Researcher: What is the target, and where on it does the binder sit?

Modeller: It is a polymer-forming cytoskeletal protein from a Burkholderiales bacterium, possibly just one domain. The site covers strands and loops toward its C-terminal end. All structures and binding effects here are computed, not measured, and may be mistaken.

Researcher: The target sequence is MIVGRNVKLKGVEISDCELVVVEGQVEASVASKGMQIAKPGALKGTATIDVAEIDGDFTGELTVRQKLVINGTGRVSGTIRYGSLIVAEGGEVTGDVRRIDDAGTPTLTVPVDARTPGVRERTN

The starting design, an 80-residue minibinder, is SGEVKKIEVIIQELDGKEVVDVILHRGKEATAKGFKSIEEAVEYIKKNKKELKGKPFKVSSKIDPKKAEKLAKILEKILN

Structure prediction before any mutation:
């Protein structure tokens, strides 16, 4: 599904899509496997997605179960949950930004921490 | 908005190129910004040193744990 750049779409529910491409101005609830918001495009509302790539604007509640990529013109704000997050040079995400804490597997914390020596917690 | 409570830095790869993400956590809010290199990310942190000094931080890498360790040592000196 493609929402073209001159389109203004408001108060809709979009679901059961393989890919939603937002080039216009959209206020909606979106559930899709893939989503792309192009540079001129904006989505305001709620989105539940597996893989997303953002070059335009998102505001609201965003859940991306697998991979969320924010490209250099991308601006994302609100309540953001992700499986993995990659922000390219120039991209920005602001708000309640947290990783989905759903490993599903009990992790033995095998202390081969020498293999992850870059993880350091400091408490003030 | 608010005072930064925790800093998270993640060294990653996108399309075969290095990406360094800096996440400034302010309790319920955070800001995440992307940089093309460790050097650019360090420069951003230095620019904001007044706000970031003395804050807890975590550095990780999805591509090279030695880069994360190196960066953690650099940030420890900057933010000590």
């Amino acid at each position: 599904m493609i929402v073209g750049r001159n389109v203004k779409l408001k108060g809709v529910e979009i679901s059961d899509c393989e890919l939603v491409v937002v080039e216009g101005q959209v206020e909606a609830s979106v559930a899709s496997k893939g989503m792309q918001i192009a540079k001129p495009g904006a989505l305001k509302g709620t989105a539940t997605i597996d893989v997303a790539e953002i070059d335009g604007d998102f505001t609201g509640e965003l859940t991306v179960r697998q991979k969320l990529v924010i490209n250099g013109t991308g601006r994302v704000s609100g309540t953001i949950r992700y499986g993995s997050l990659i922000v390219a040079e120039g991209g920005e995400v602001t708000g309640d930004v947290r990783r989905i804490d759903d490993a599903g597997t009990p992790t033995l914390t095998v202390p081969v921490d020498a293999r992850t020596p870059g993880v350091r917690e400091r408490t003030n | 908005s608010g005072e930064v409570k925790k800093i998270e830095v993640i060294i990653q790869e996108l399309d075969g190129k290095e990406v360094v993400d800096v996440i400034l956590h302010r309790g319920k809010e955070a800001t995440a910004k992307g940089f093309k290199s460790i050097e650019e990310a360090v420069e951003y942190i230095k620019k904001n040193k007044k706000e970031l000094k003395g804050k807890p931080f975590k550095v990780s890498s999805k591509i090279d744990p030695k880069k994360a360790e190196k960066l953690a040592k650099i940030l420890e000196k900057i933010l000590n």

How do they meet?

Modeller: The binder's third strand runs along the target, with Ala30 and Ala32 making backbone hydrogen bonds to target Gly95 and Val93. Binder Gln12 and Asp21 hydrogen-bond to the backbone of target Leu85 and Val87, while binder Leu14 rests against target Val69 and Ile86.

Researcher: Each trial alters the binder and is compared with the best design so far. With alanine in place of Pro65, is binding tightened or loosened?

Modeller: Seemingly neither, in the prediction. This second-helix proline has no stable target contact, and alanine only grazes target Leu108 as the binder repositions.

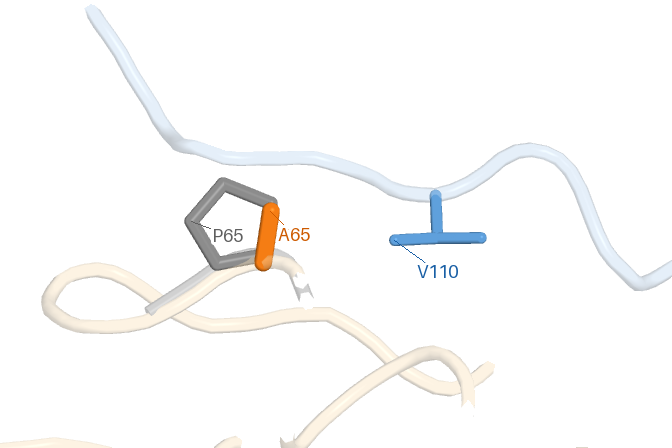
Alanine in place of Pro65 near target Val110, with the old binder overlaid on the new pose, the old side chain gray, the new one orange and target residues blue. The close-ups each come from a single predicted structure, whose polar contacts are dashed; the discussion ignores those that don't recur across predictions.

Researcher: Does threonine in place of Leu14 strengthen binding?

Modeller: No, predicted binding gets weaker. From the first strand, leucine reaches target Val69 and Ile86, whereas the variant cannot be placed reliably. Threonine is probably too short and polar to cover that hydrophobic patch.

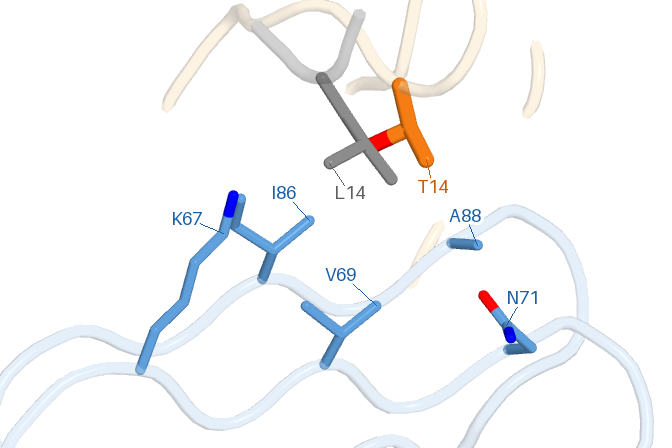
Threonine in place of Leu14, with target Val69 and Ile86.

Researcher: Would the binder bind better or worse with leucine in place of Ala72?

Modeller: Neither, it is expected to be similar. Alanine, in the second helix, skims target Gly118. Leucine meets target Ala114 in an altered pose, to no apparent benefit.

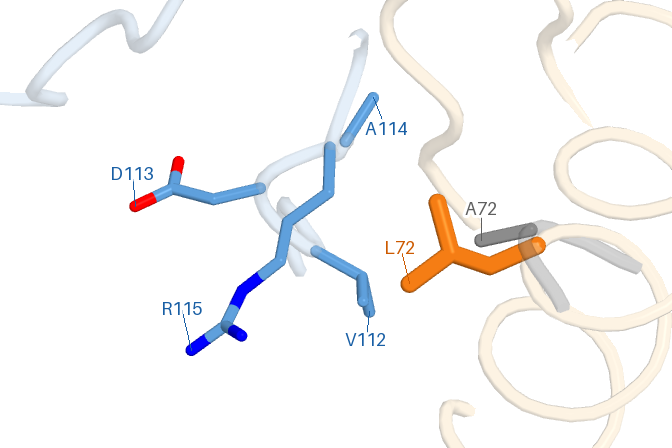
Leucine in place of Ala72, overlaid near target Ala114 and Arg115.

Researcher: Does alanine in place of Pro56 help or hurt?

Modeller: Neither, as modelled. This loop proline has no lasting target contact. The binder settles differently, but alanine merely brushes target Arg115.

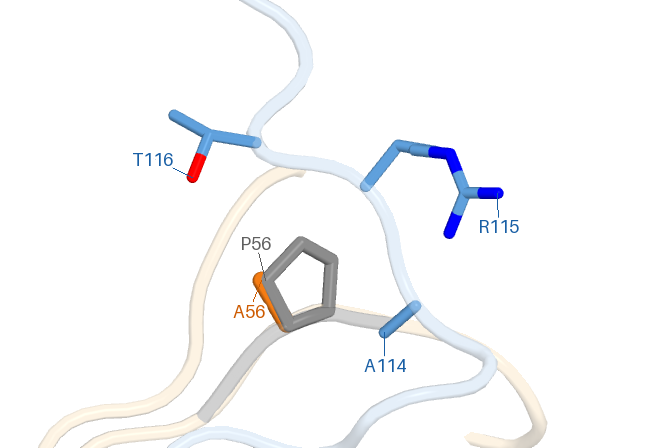
Alanine in place of Pro56, overlaid near target Arg115 and Thr116.

Researcher: Does serine in place of Ala30 make the binder stick better?

Modeller: No, predicted binding stays roughly where it is. Serine keeps the third strand's backbone bond to target Gly95 and adds contact with target Val97, while binder Lys62 gains a hydrogen bond to target Ser84. These additions bring no clear advantage, so alanine stays.

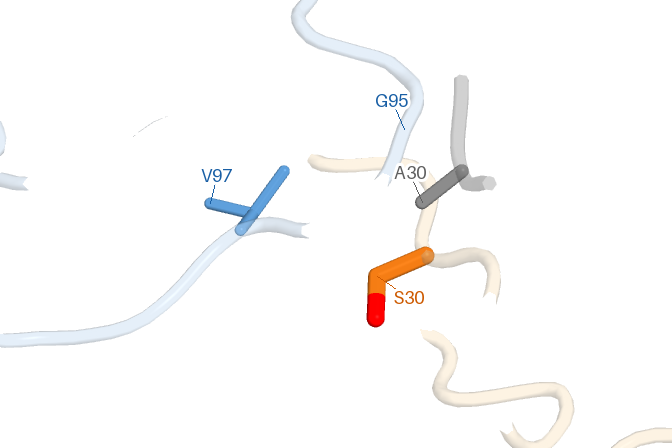
Serine in place of Ala30, with target Gly95 and Val97.

Researcher: With tryptophan in place of Asn80, is binding tightened or loosened?

Modeller: Neither, by the look of the prediction. The pose changes, but neither side chain at the binder's last position holds on to the target.

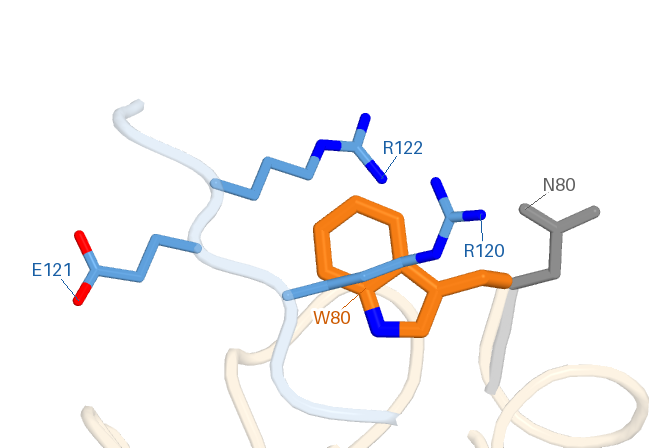
Tryptophan in place of Asn80, overlaid near target Arg120, Glu121 and Arg122.

Researcher: Does proline in place of Glu29 strengthen binding?

Modeller: No, binding is predicted to weaken. Glutamate lies against target Gly95, and with proline the binder's position becomes uncertain. Proline lacks a backbone NH and restricts backbone shape, so it may distort the third strand beside the Ala30 hydrogen bond.

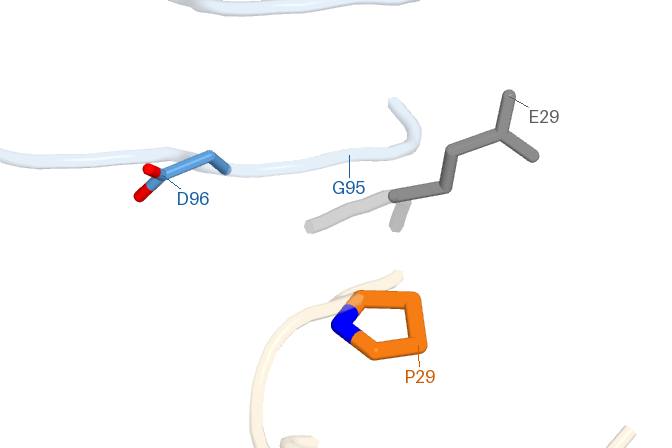
Proline in place of Glu29, with target Gly95 and Asp96.

Researcher: Would binding be better or worse with alanine in place of Gly34?

Modeller: Worse, the prediction suggests. This third-strand glycine lightly touches the target from Val87 to Gly91, and the variant finds no dependable placement. There may be no room for a methyl group, or the backbone may need a shape that glycine adopts more easily.

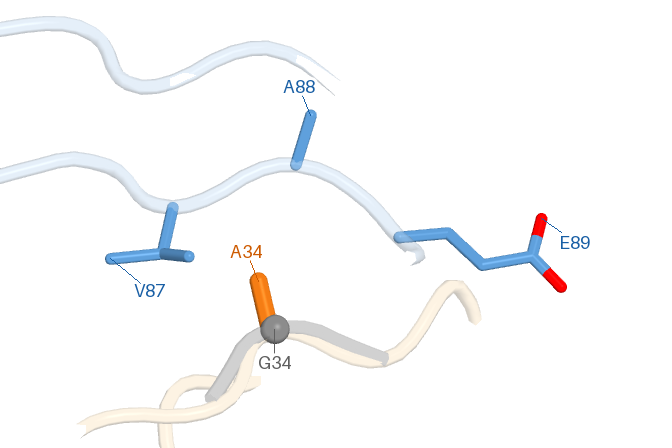
Alanine in place of Gly34, laid onto the earlier pose beside target Val87, Ala88 and Glu89.

Researcher: Does tryptophan in place of Pro65 help or hurt?

Modeller: It is expected to do neither. Like proline, the large ring makes no persistent target contact. Together with the alanine result, this suggests the position contributes little.

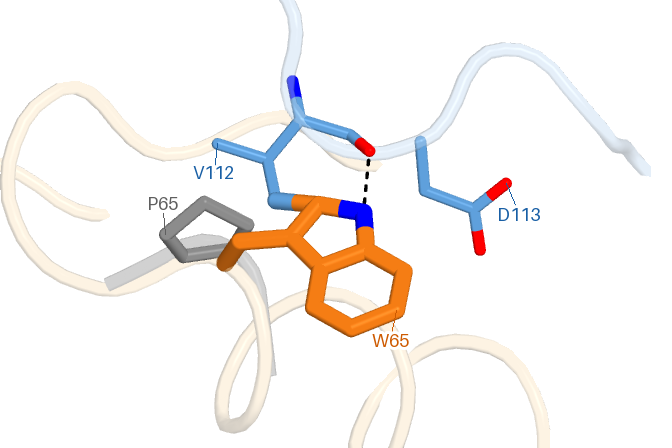
Tryptophan in place of Pro65, overlaid near target Val112 and Asp113.

Researcher: Does arginine in place of Ala32 make the binder stick better?

Modeller: Yes, predicted binding improves greatly. Alanine offers just the backbone bond to target Val93. Arginine keeps it, lies along target Leu85 and Val87, and hydrogen-bonds to the Leu85 backbone. The binder also resettles, with its Gly34 gaining a backbone bond to target Gly91. Arginine probably suits this spot because its long hydrocarbon stem covers nonpolar side chains while its tip reaches a backbone oxygen. This becomes the best design so far.

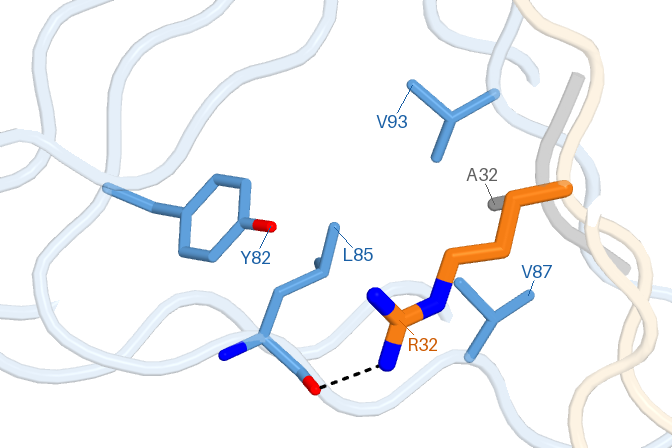
Arginine in place of Ala32, with target Tyr82, Leu85, Val87 and Val93.

Researcher: With valine in place of Gln12, is binding tightened or loosened?

Modeller: Loosened a great deal, by the look of the prediction. Glutamine reaches from the first strand to hydrogen-bond with the backbone of target Leu85, and the variant has no trustworthy pose. Valine's short, nonpolar side chain cannot make that bond, which likely explains the loss.

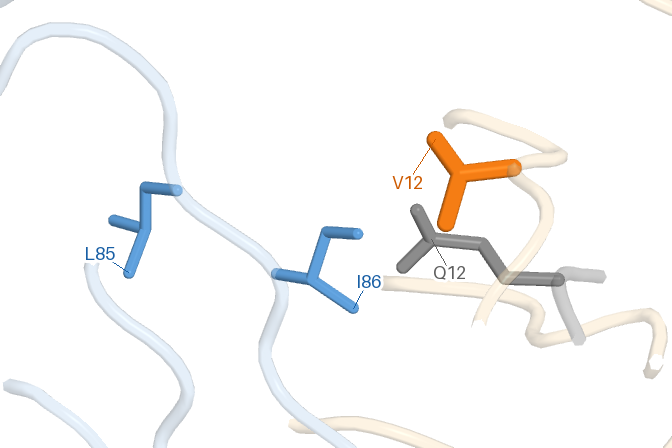
Valine in place of Gln12, with target Leu85 and Ile86.

Researcher: On the design carrying Arg32, does serine in place of Ala30 strengthen binding?

Modeller: Yes, here it strengthens predicted binding. Both residues make the same backbone bond to target Gly95, so the contacts do not explain the gain. A replacement's effect can evidently depend on the rest of the design. Ser30 joins Arg32 in the best design so far.

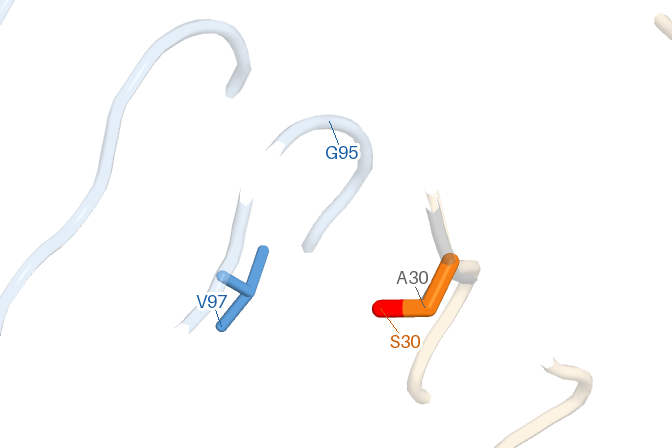
Serine in place of Ala30, overlaid near target Gly95 and Val97.

Researcher: Would binding be better or worse with asparagine in place of Asp21?

Modeller: Better, as computed. Both residues, on the second strand, touch target Val87 and hydrogen-bond to its backbone. The pose adjusts, and binder Val19 loses contact with target Ile86. The contacts give no clear reason for the gain, though a neutral amide may be easier to bury beside valine than a charged carboxylate. Asn21 is carried forward too.

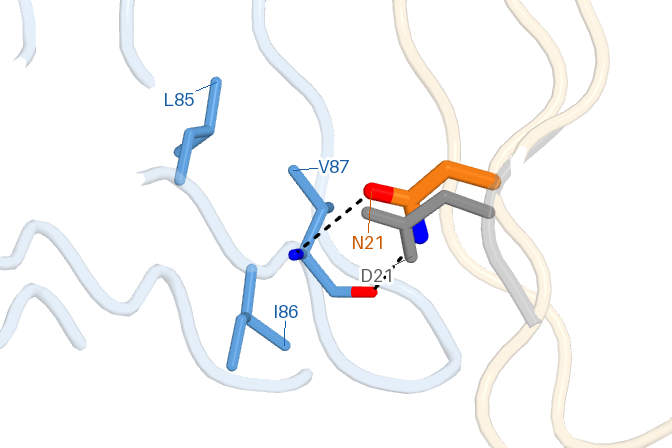
Asparagine in place of Asp21, with target Leu85, Ile86 and Val87.

Researcher: Does tryptophan in place of Leu14 help or hurt?

Modeller: Neither, in the prediction. Leucine now contacts only target Ile86. Tryptophan also reaches target Lys67 and Val69, but binder Arg32 loses its bond to target Leu85, so the changes may cancel. Leucine stays.

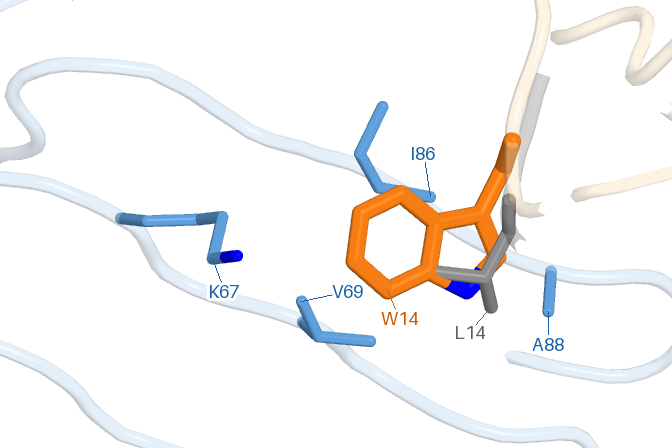
Tryptophan in place of Leu14, with target Lys67, Val69 and Ile86.

Researcher: Does leucine in place of Glu29 make the binder stick better?

Modeller: No, modelled binding remains about level. Leucine keeps the contact with target Gly95 and adds target Asp96, while binder Lys62 loses its packing against target Asn124. Glutamate's charge appears dispensable.

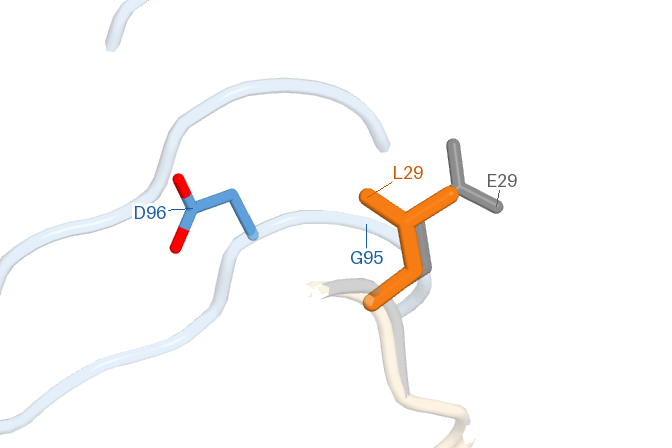
Leucine in place of Glu29, with target Gly95 and Asp96.

Researcher: With arginine in place of Lys28, is binding tightened or loosened?

Modeller: Seemingly neither, as computed. This loop lysine only brushes target Gly95, Asp96 and Arg98. Arginine forms a salt bridge with Asp96, but competition from water may leave it worth little.

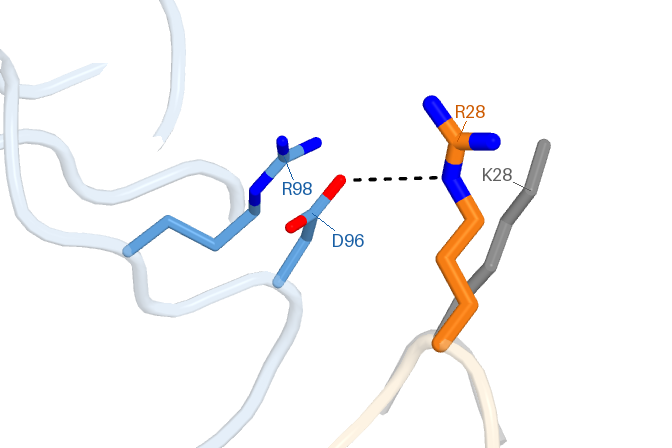
Arginine in place of Lys28, with target Asp96 and Arg98.

Researcher: Does asparagine in place of Ser60 strengthen binding?

Modeller: No, predicted binding stays about the same. Serine, on the fourth strand, grazes target Glu121, and asparagine has no regular partner on the target. There seems little to lose here.

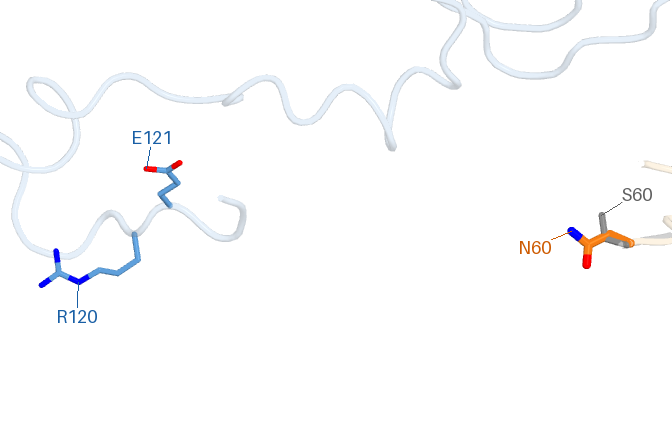
Asparagine in place of Ser60, with target Arg120 and Glu121.

Researcher: Would binding be better or worse with lysine in place of Glu29?

Modeller: Neither, it should be similar according to the prediction. The binder moves, but lysine rests against target Gly95 as glutamate does. Acidic, basic and nonpolar residues all fit here, which suggests that proline's trouble lies in its backbone.

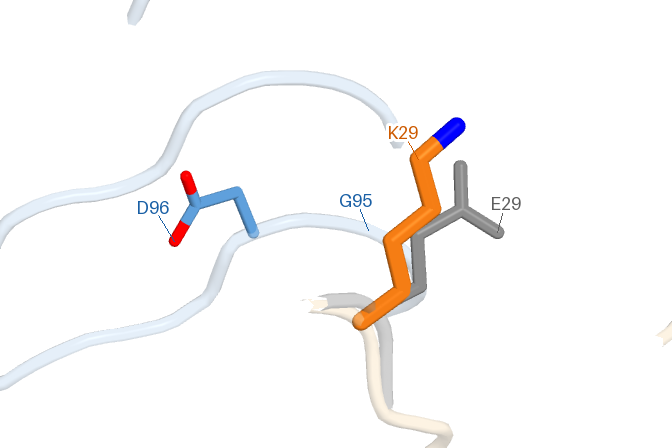
Lysine in place of Glu29, with target Gly95 and Asp96.

Researcher: Does tyrosine in place of Asn21 help or hurt?

Modeller: It hurts predicted binding badly. Asparagine fits against target Val87 and bonds to its backbone, whereas the tyrosine variant cannot be positioned with confidence. The ring is probably too bulky and carries its polar group too far out to make that bond.

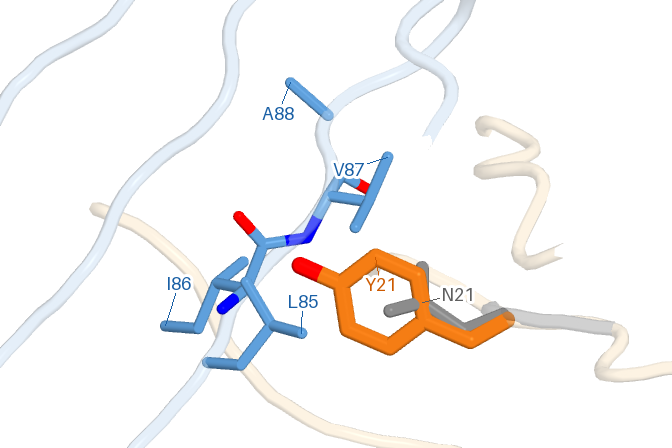
Tyrosine in place of Asn21, laid onto the earlier pose beside target Ile86, Val87 and Ala88.

Researcher: Which design is best overall?

Modeller: The one with Asn21, Ser30 and Arg32. It is predicted to bind far better than the start, and its interface is modelled with confidence. Its sequence is SGEVKKIEVIIQELDGKEVVNVILHRGKESTRKGFKSIEEAVEYIKKNKKELKGKPFKVSSKIDPKKAEKLAKILEKILN

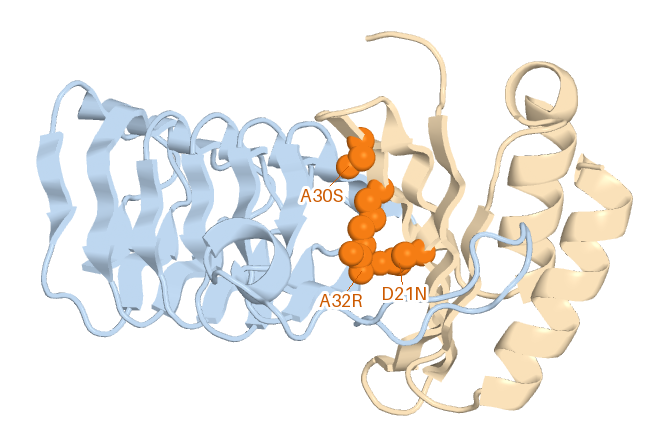
The whole final complex, with the target pale blue, the binder pale orange and side chains that differ from the start as orange spheres.

Researcher: What does this target want from a binder?

Modeller: The predictions favor a strand paired with the target's backbone, through binder Ser30 to Gly95, Arg32 to Val93, and Gly34 to Gly90 and Gly91. Arginine at 32 brings the largest gain, covering target Leu85, Val87 and Val93. Glycine is preferred at 34, and serine at 30 helps once Arg32 is present.

Alongside that strand, they favor side chains that hydrogen-bond to the target's backbone: glutamine at binder position 12 for Leu85, and a compact amide at 21 for Val87. Position 14 suits a sizeable hydrophobic residue against target Ile86, with leucine sufficient.

Other final contacts go untested. Binder Thr31 and Lys33 touch target Glu92, binder Lys58 forms a salt bridge with target Glu121, and binder Lys62 bonds to target Asn124. Target Glu89 contacts binder Lys36 but also lies near the like charge of binder Glu40.

The replacements tried at binder positions 28, 56, 60, 65, 72 and 80 change little, and 29 accepts either charge or leucine. The predictions argue against proline at 29, even a side chain as small as alanine's at 34, valine at 12, threonine at 14 and a bulky ring at 21.